The target was a helicase-associated domain-containing protein from Bacillus, possibly a single domain of it.

Target sequence: MPTKDKPVSKWNTRDFQAYLKAEHERLYGVPYVPMRGWKAEAGMLGSWVGTKRKPGEYGPEVTKRFIDLCFAEYRPNPQYPGISFGWMKTYMGRNLQRAVAEIKAEAAAQQRREQQAEIGDDFY

Starting minibinder: SFSEDVQSPEGIRANLDEVQRLADAGLLDEAIEALRALAARNPKFEYYLAMAEFERRELRAERRGGRRRR

Backbone model:
Amino acid sequence: MPTKDKPVSKWNTRDFQAYLKAEHERLYGVPYVPMRGWKAEAGMLGSWVGTKRKPGEYGPEVTKRFIDLCFAEYRPNPQYPGISFGWMKTYMGRNLQRAVAEIKAEAAAQQRREQQAEIGDDFY
Amino acid sequence: SFSEDVQSPEGIRANLDEVQRLADAGLLDEAIEALRALAARNPKFEYYLAMAEFERRELRAERRGGRRRR
Repeated sequence: MPTKDKPVSKWNTRDFQAYLKAEHERLYGVPYVPMRGWKAEAGMLGSWVGTKRKPGEYGPEVTKRFIDLCFAEYRPNPQYPGISFGWMKTYMGRNLQRAVAEIKAEAAAQQRREQQAEIGDDFY
Repeated sequence: SFSEDVQSPEGIRANLDEVQRLADAGLLDEAIEALRALAARNPKFEYYLAMAEFERRELRAERRGGRRRR
């Protein structure tokens, strides 16, 4: 799952499913299998990320940050060597508020850097 | 179809792909029964069985209308 040419802001549910699959296997060494099925998982992700027809509740950047925070927090054990998006949503929901705060902080910092670059590049 | 190899990474993946096909067809009860049989042969499948049972509970709650809002 390469992200080199696609900003997270443009990720759709298929991109998120590919990300979950690849990152879970990378972090935990076990396959990521959404046990309700990929179609039902796409529905859950679509309500957060958004679709062509309607905006998501949180958008792709918050959704990715939430997933990343959950992956970072989760400590595999022999009984539960992996995790799923459904589990993250049900049991790790506190990371959603953290994801919102972190995305807001990064956007403010990026805006400050762009304003400073515009001042420095001003011909006048 | 299910693979007789439940131990190698390739066999585990093949069997999970088949479980996934059942789940995608809406046959989650059948997927759970298959996972029970797989878990009896290789404990690595116990995790997937537990997750499938979790997802079935979540889907059943969603079908009952979930939580009421005030």

All structures and binding outcomes described here were predicted by computer, not measured.

The first design, A50G+L59A, changed two residues on the binder's third helix, where A50 lay against target Y80 and L59 against target R36. Predicted binding was much weaker than for the starting sequence, which remained the parent, the best design so far. The variant could not be placed reliably on the target. Both changes removed nonpolar surface, and glycine may also have loosened the helix, but their effects could not be separated.

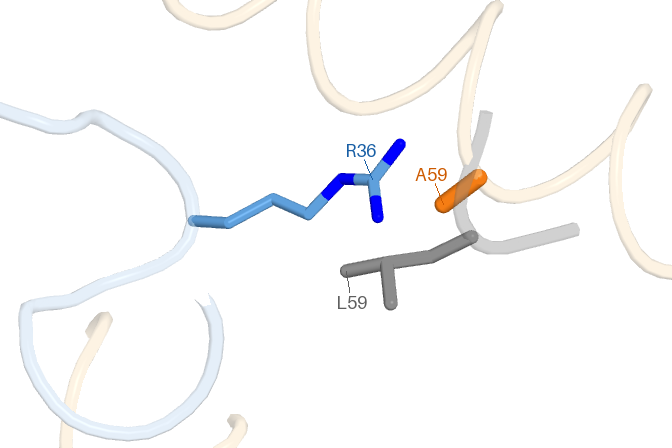
Binder change L59A beside target R36, with the old side chain in gray, the new one in orange and the target in blue. These views use one predicted model apiece and draw its polar contacts as dashes; the description keeps to bonds found in a majority of the models.

E55Y replaced a binder glutamate that rested against target M35 and R36 and formed a salt bridge with that arginine. This design scored far below the parent, and no dependable complex emerged. Tyrosine is neutral and bulkier, so it probably gave up the charge pairing while fitting poorly in the glutamate's space.

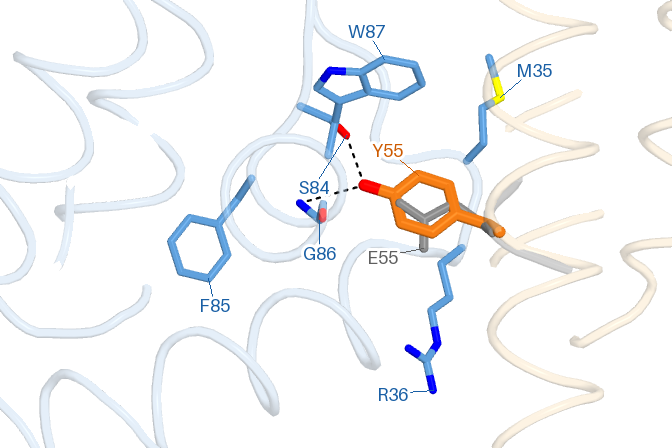
Binder change E55Y among target M35, R36, S84 and W87.

Y48F removed the hydroxyl from a binder tyrosine that hydrogen-bonded to the backbone of target P31 and lay against target V33 and M35. Predicted affinity increased, and this design became the parent. The phenylalanine kept the contacts with V33 and M35, while binder M51 gained one with target I83. A hydroxyl must shed water to enter an interface, and on this nonpolar patch its hydrogen bond may not have repaid that cost.

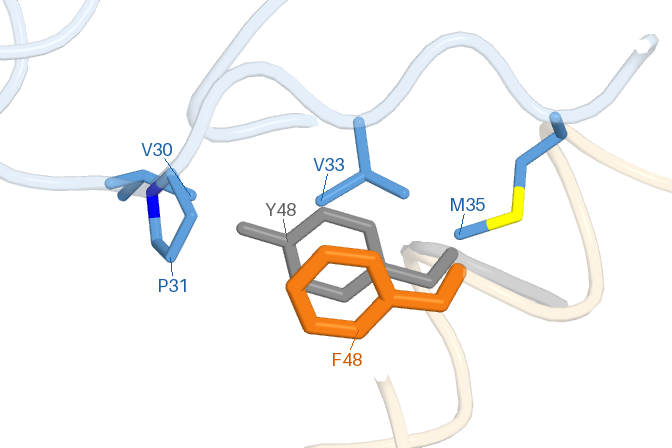
Binder change Y48F beside target V30, P31, V33 and M35.

Q20A+A50L altered two helices. On the first, binder Q20 hydrogen-bonded to the backbone of target P34 and touched target W38; on the third, binder A50 met target Y80. The pair was predicted to strengthen binding and was carried forward with Y48F. A20 only grazed target V33, whereas L50 reached target Q79 as well as Y80, and binder F48 picked up target V30. Fuller coverage of the target's Y80 loop by leucine is a plausible reason, as is alanine's preference for helices, but neither change was tried alone.

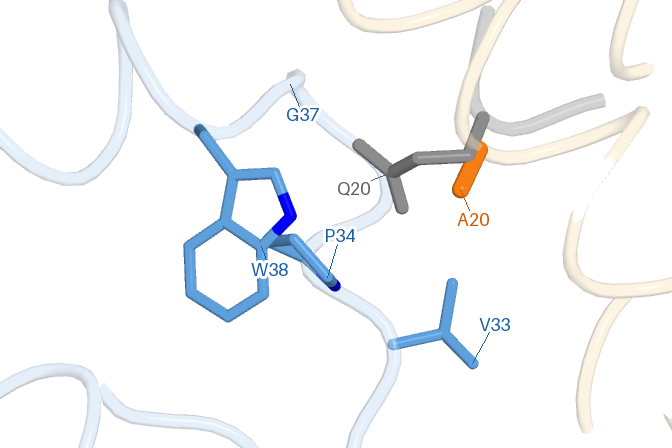
Binder change Q20A near target V33, P34, G37 and W38.

E55K+E62Q changed the binder glutamates that formed salt bridges with target R36. In the current parent, E55 also touched target M35 and hydrogen-bonded to target S84. Predicted affinity decreased sharply, and the parent was kept. No trustworthy binding arrangement was found. With one negative charge reversed and the other neutralized, R36 would have lost its partners and faced a like charge.

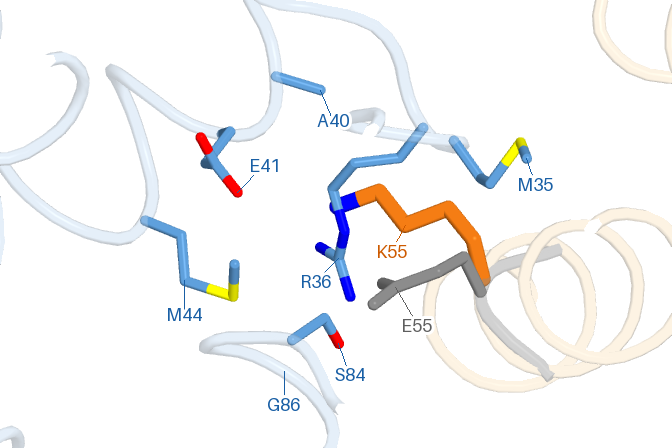
Binder change E55K, laid onto the parent's pose, near target M35, R36, E41 and S84.

In D24G+F54H, the binder aspartate being replaced had hydrogen-bonded to the backbone of target W38 and K39, and the phenylalanine had nestled among target G86, W87, T90 and Y91. The design scored well below the parent. G24 merely brushed target R36 and G37, and H54 retained only W87 and Y91. Binder L35 also lost its contact with target M35, and binder E58 its hydrogen bond to T90. Glycine has no side chain to accept hydrogen bonds, and histidine is smaller and more polar than phenylalanine, so either change could have contributed.

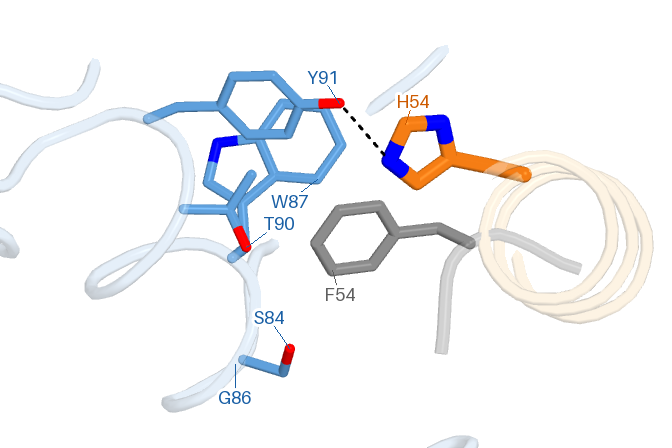
Binder change F54H against target G86, W87, T90 and Y91.

D24Y+Y47A replaced the same backbone-binding aspartate along with binder Y47, which contacted target V30, Y80, P81 and G82 and hydrogen-bonded to the backbone of target I83. Together they were predicted to weaken binding greatly. The binder's position became uncertain, leaving no new contacts to interpret. Alanine presumably left the tyrosine's site empty, while a ring at position 24 may have been a poor substitute for a compact carboxylate.

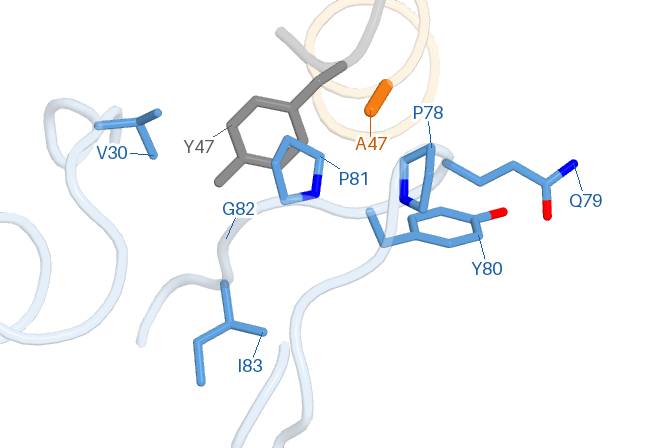
Binder change Y47A beside target V30, Y80, P81, G82 and I83.

L35Y changed a leucine on the binder's second helix that touched target M35. Predicted binding was far weaker than the parent's. The tyrosine made only glancing contact with target V33, and the surrounding interface shifted. Binder F48 lost target V30 and M35, and binder Y47 lost V30, although Y47 gained a hydrogen bond to the backbone of target G82 and binder D24 settled against target G37 and W38. The larger ring seems to have disturbed the nonpolar fit around M35.

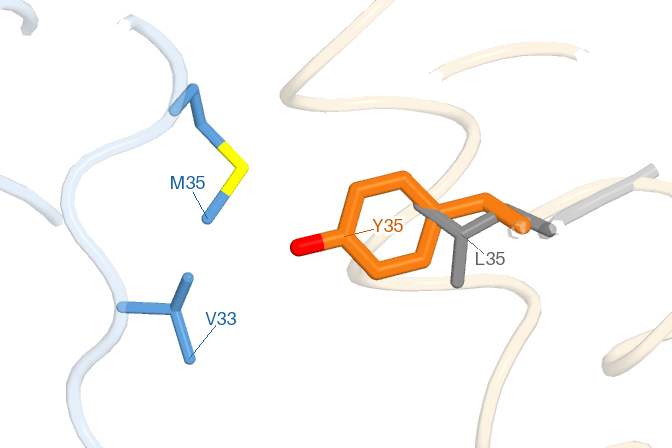
Binder change L35Y near target V33 and M35.

E55Y was then tried on the parent carrying Q20A+Y48F+A50L, where the glutamate engaged target M35, R36 and S84. As before, predicted affinity fell steeply. The model settled on no reliable complex, suggesting that the changes adopted elsewhere had not made this position any more tolerant of tyrosine.

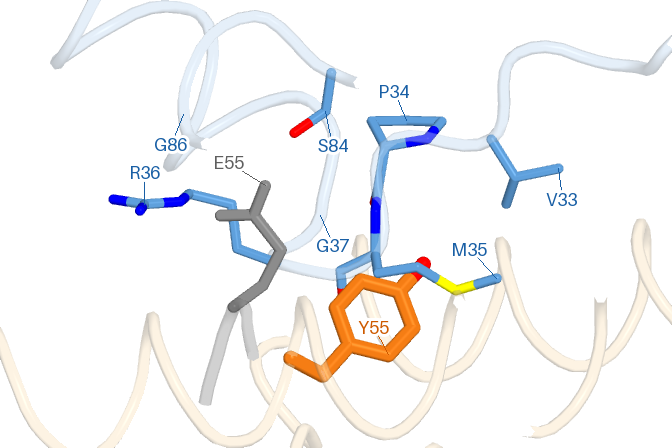
Binder change E55Y, superimposed on the parent's pose, with target M35, R36, G37 and S84.

A52G+E55K combined a charge reversal at that glutamate with removal of the binder A52 methyl group, which touched target M35. The result scored far below the parent and had no well-defined placement. Binder E62 was left intact this time, but was evidently not enough to rescue the design. Repulsion between the lysine and target R36 is a likely cause, perhaps compounded by a flexible glycine within the helix.

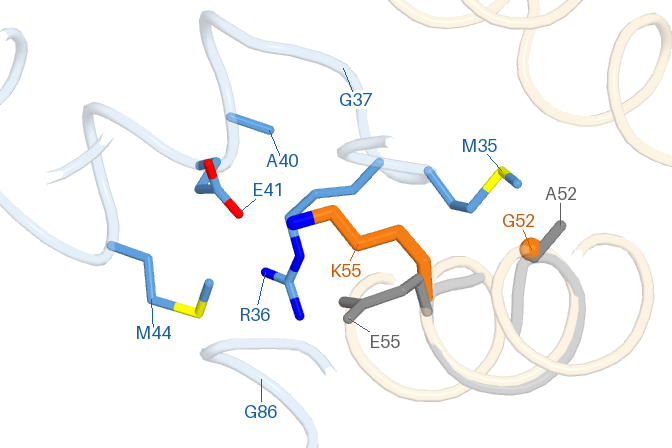
Binder changes A52G+E55K, laid onto the parent's pose, near target M35, R36, E41 and M44.

E55F+E62L put hydrophobic side chains in place of the binder's acidic partners for target R36. Predicted binding weakened markedly, and the bound geometry was unresolved. Such residues can lie along an arginine, and an aromatic ring can attract its charge, but here they apparently could not stand in for the salt bridges.

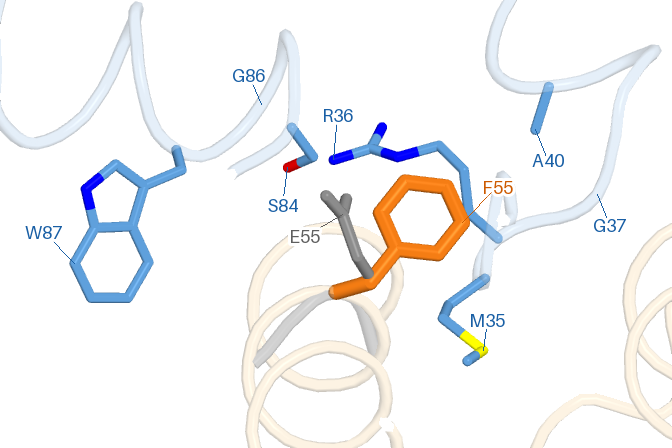
Binder change E55F, overlaid on the parent's pose, among target M35, R36, S84 and W87.

E55M exchanged only the glutamate beside target M35, R36 and S84, using an unbranched side chain of similar length. The change was predicted to weaken binding severely, and it yielded no credible complex. Because methionine is flexible and close to glutamate in size, excess bulk was an unlikely explanation. The missing carboxylate, common to every replacement at this position, fitted the results better.

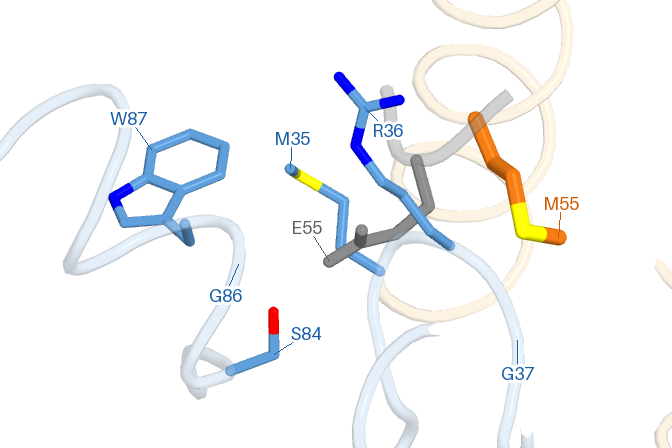
Binder change E55M beside target M35, R36, S84 and W87.

E55W+R70L paired another replacement of the glutamate facing target R36 with a change at the binder's C-terminus, where R70 had no lasting contact with the target. There was a large decrease in predicted affinity, and the binder could not be positioned with any certainty. Although the terminal change could not be excluded as a cause, trading a carboxylate for a large neutral indole was the likelier one.

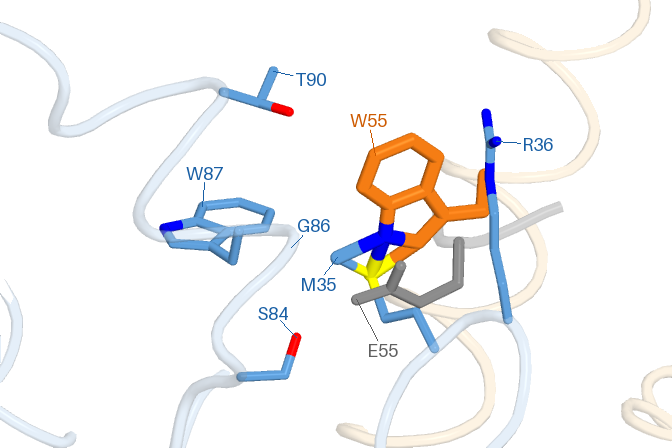
Binder change E55W among target M35, R36, W87 and T90.

F54A+E62D shortened two binder side chains: the ring seated against target G86, W87, T90 and Y91, and a glutamate paired with target R36. This design scored far below the parent. No dependable structure was available to show why. Alanine probably left the aromatic patch uncovered, and aspartate, though still negative, may have been too short to reach the arginine.

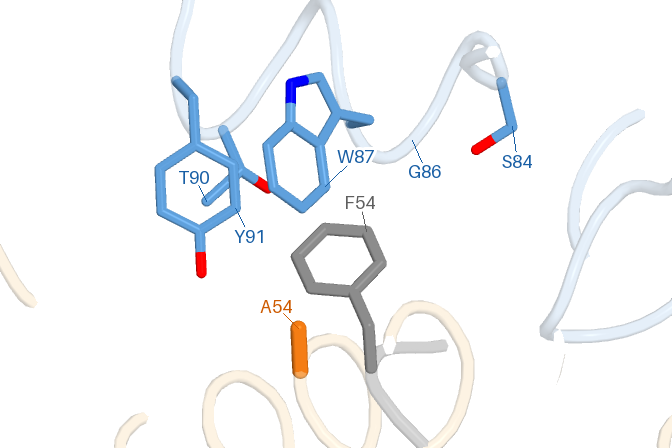
Binder change F54A facing target G86, W87, T90 and Y91.

E55L+E62Y replaced the binder's salt-bridge partners for target R36 with an aliphatic residue at 55 and an aromatic one at 62. Predicted binding was again much weaker, with no clear docking arrangement. Leucine suits a helix well, so lost charge pairing was a more plausible reason than a destabilized fold.

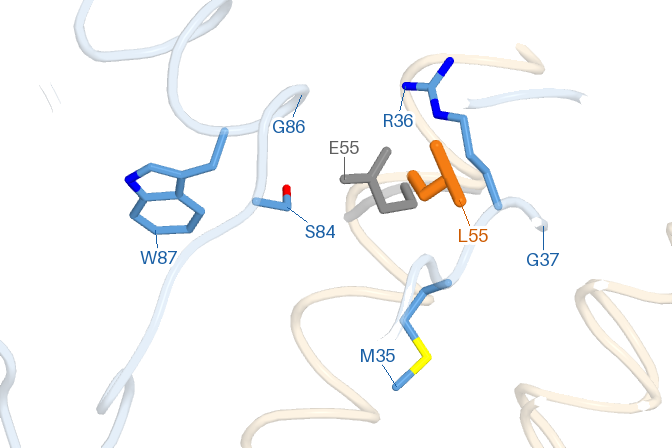
Binder change E55L, laid onto the parent's pose, with target M35, R36, S84 and W87.

Y47K changed only the binder tyrosine that lay against target V30, Y80, P81 and G82 and bonded to the backbone of target I83. Predicted affinity dropped substantially, so the parent stayed as it was. The variant's contacts could not be assigned reliably. Lysine is long and can donate hydrogen bonds, but it likely could not reproduce the ring's flat surface, and its charge would be costly to bury.

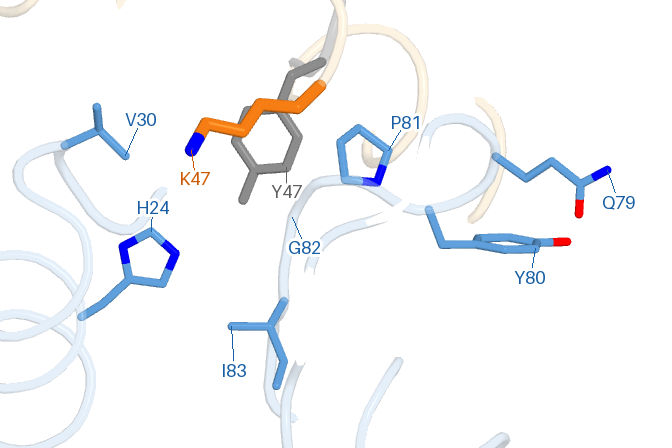
Binder change Y47K near target H24, V30, Y80, P81 and I83.

A23G+A61R altered two peripheral binder residues. A23, on the first helix, lightly touched target P34 through G37, while A61, on the third, had no persistent target contact. The design scored above the parent and replaced it. G23 still only skimmed target M35, R36 and G37, and R61 found no steady partner. Elsewhere, binder D24 gained contact with target G37 and binder M51 with target M35, while binder L35 lost M35 and binder E55 lost its hydrogen bond to target S84. Glycine may have let the first helix sit closer, but these mixed shifts did not clearly explain the gain or assign it to either change.

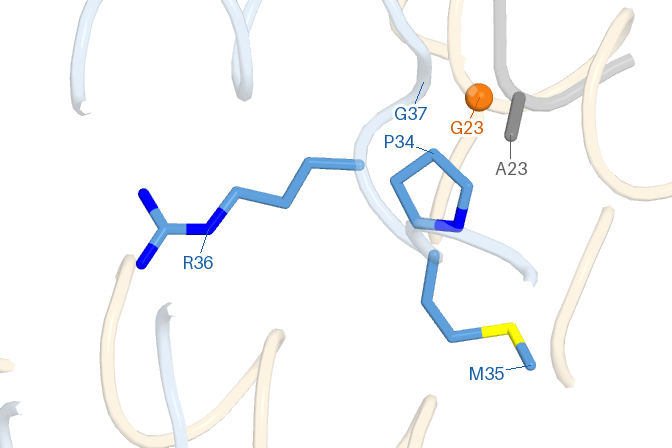
Binder change A23G alongside target P34, M35, R36 and G37.

The best design overall was therefore Q20A+A23G+Y48F+A50L+A61R, with a confidently modelled interface and much stronger predicted binding than the start.

Final sequence: SFSEDVQSPEGIRANLDEVARLGDAGLLDEAIEALRALAARNPKFEYFLLMAEFERRELRRERRGGRRRR

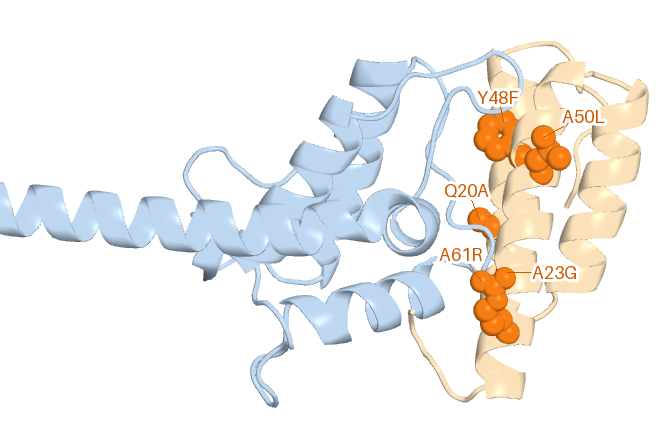
The whole final complex, with the target in pale blue, the binder in pale orange and side chains that differ from the start as orange spheres.

The predictions favored a binder whose third helix combined negative charge near target R36 with nonpolar coverage of the neighboring surface. The clearest preference was for glutamate at binder position 55, where every design with a neutral or positive replacement fared far worse. Binder E62 shared the arginine and L59 lay against it, although neither was changed alone. The favored aromatic residues were tyrosine at 47 for the target's Y80 to I83 loop, phenylalanine at 48 for target P31, V33 and M35, and, on the evidence of paired changes, phenylalanine at 54 for the patch around target W87 and Y91.

Around these, the best design placed nonpolar L50, M51 and A52 against the surface spanning target Y80, W87 and M35, and its E58 hydrogen-bonded to target T90. Its first helix supplied D24 for the backbone of target W38 and K39, L16 for target P31 and V33, and R13 for a salt bridge with target E25. The predictions argued against removing the negative charge beside target R36, trading the rings at binder positions 47 and 54 for small or more polar side chains, and enlarging binder L35 to tyrosine.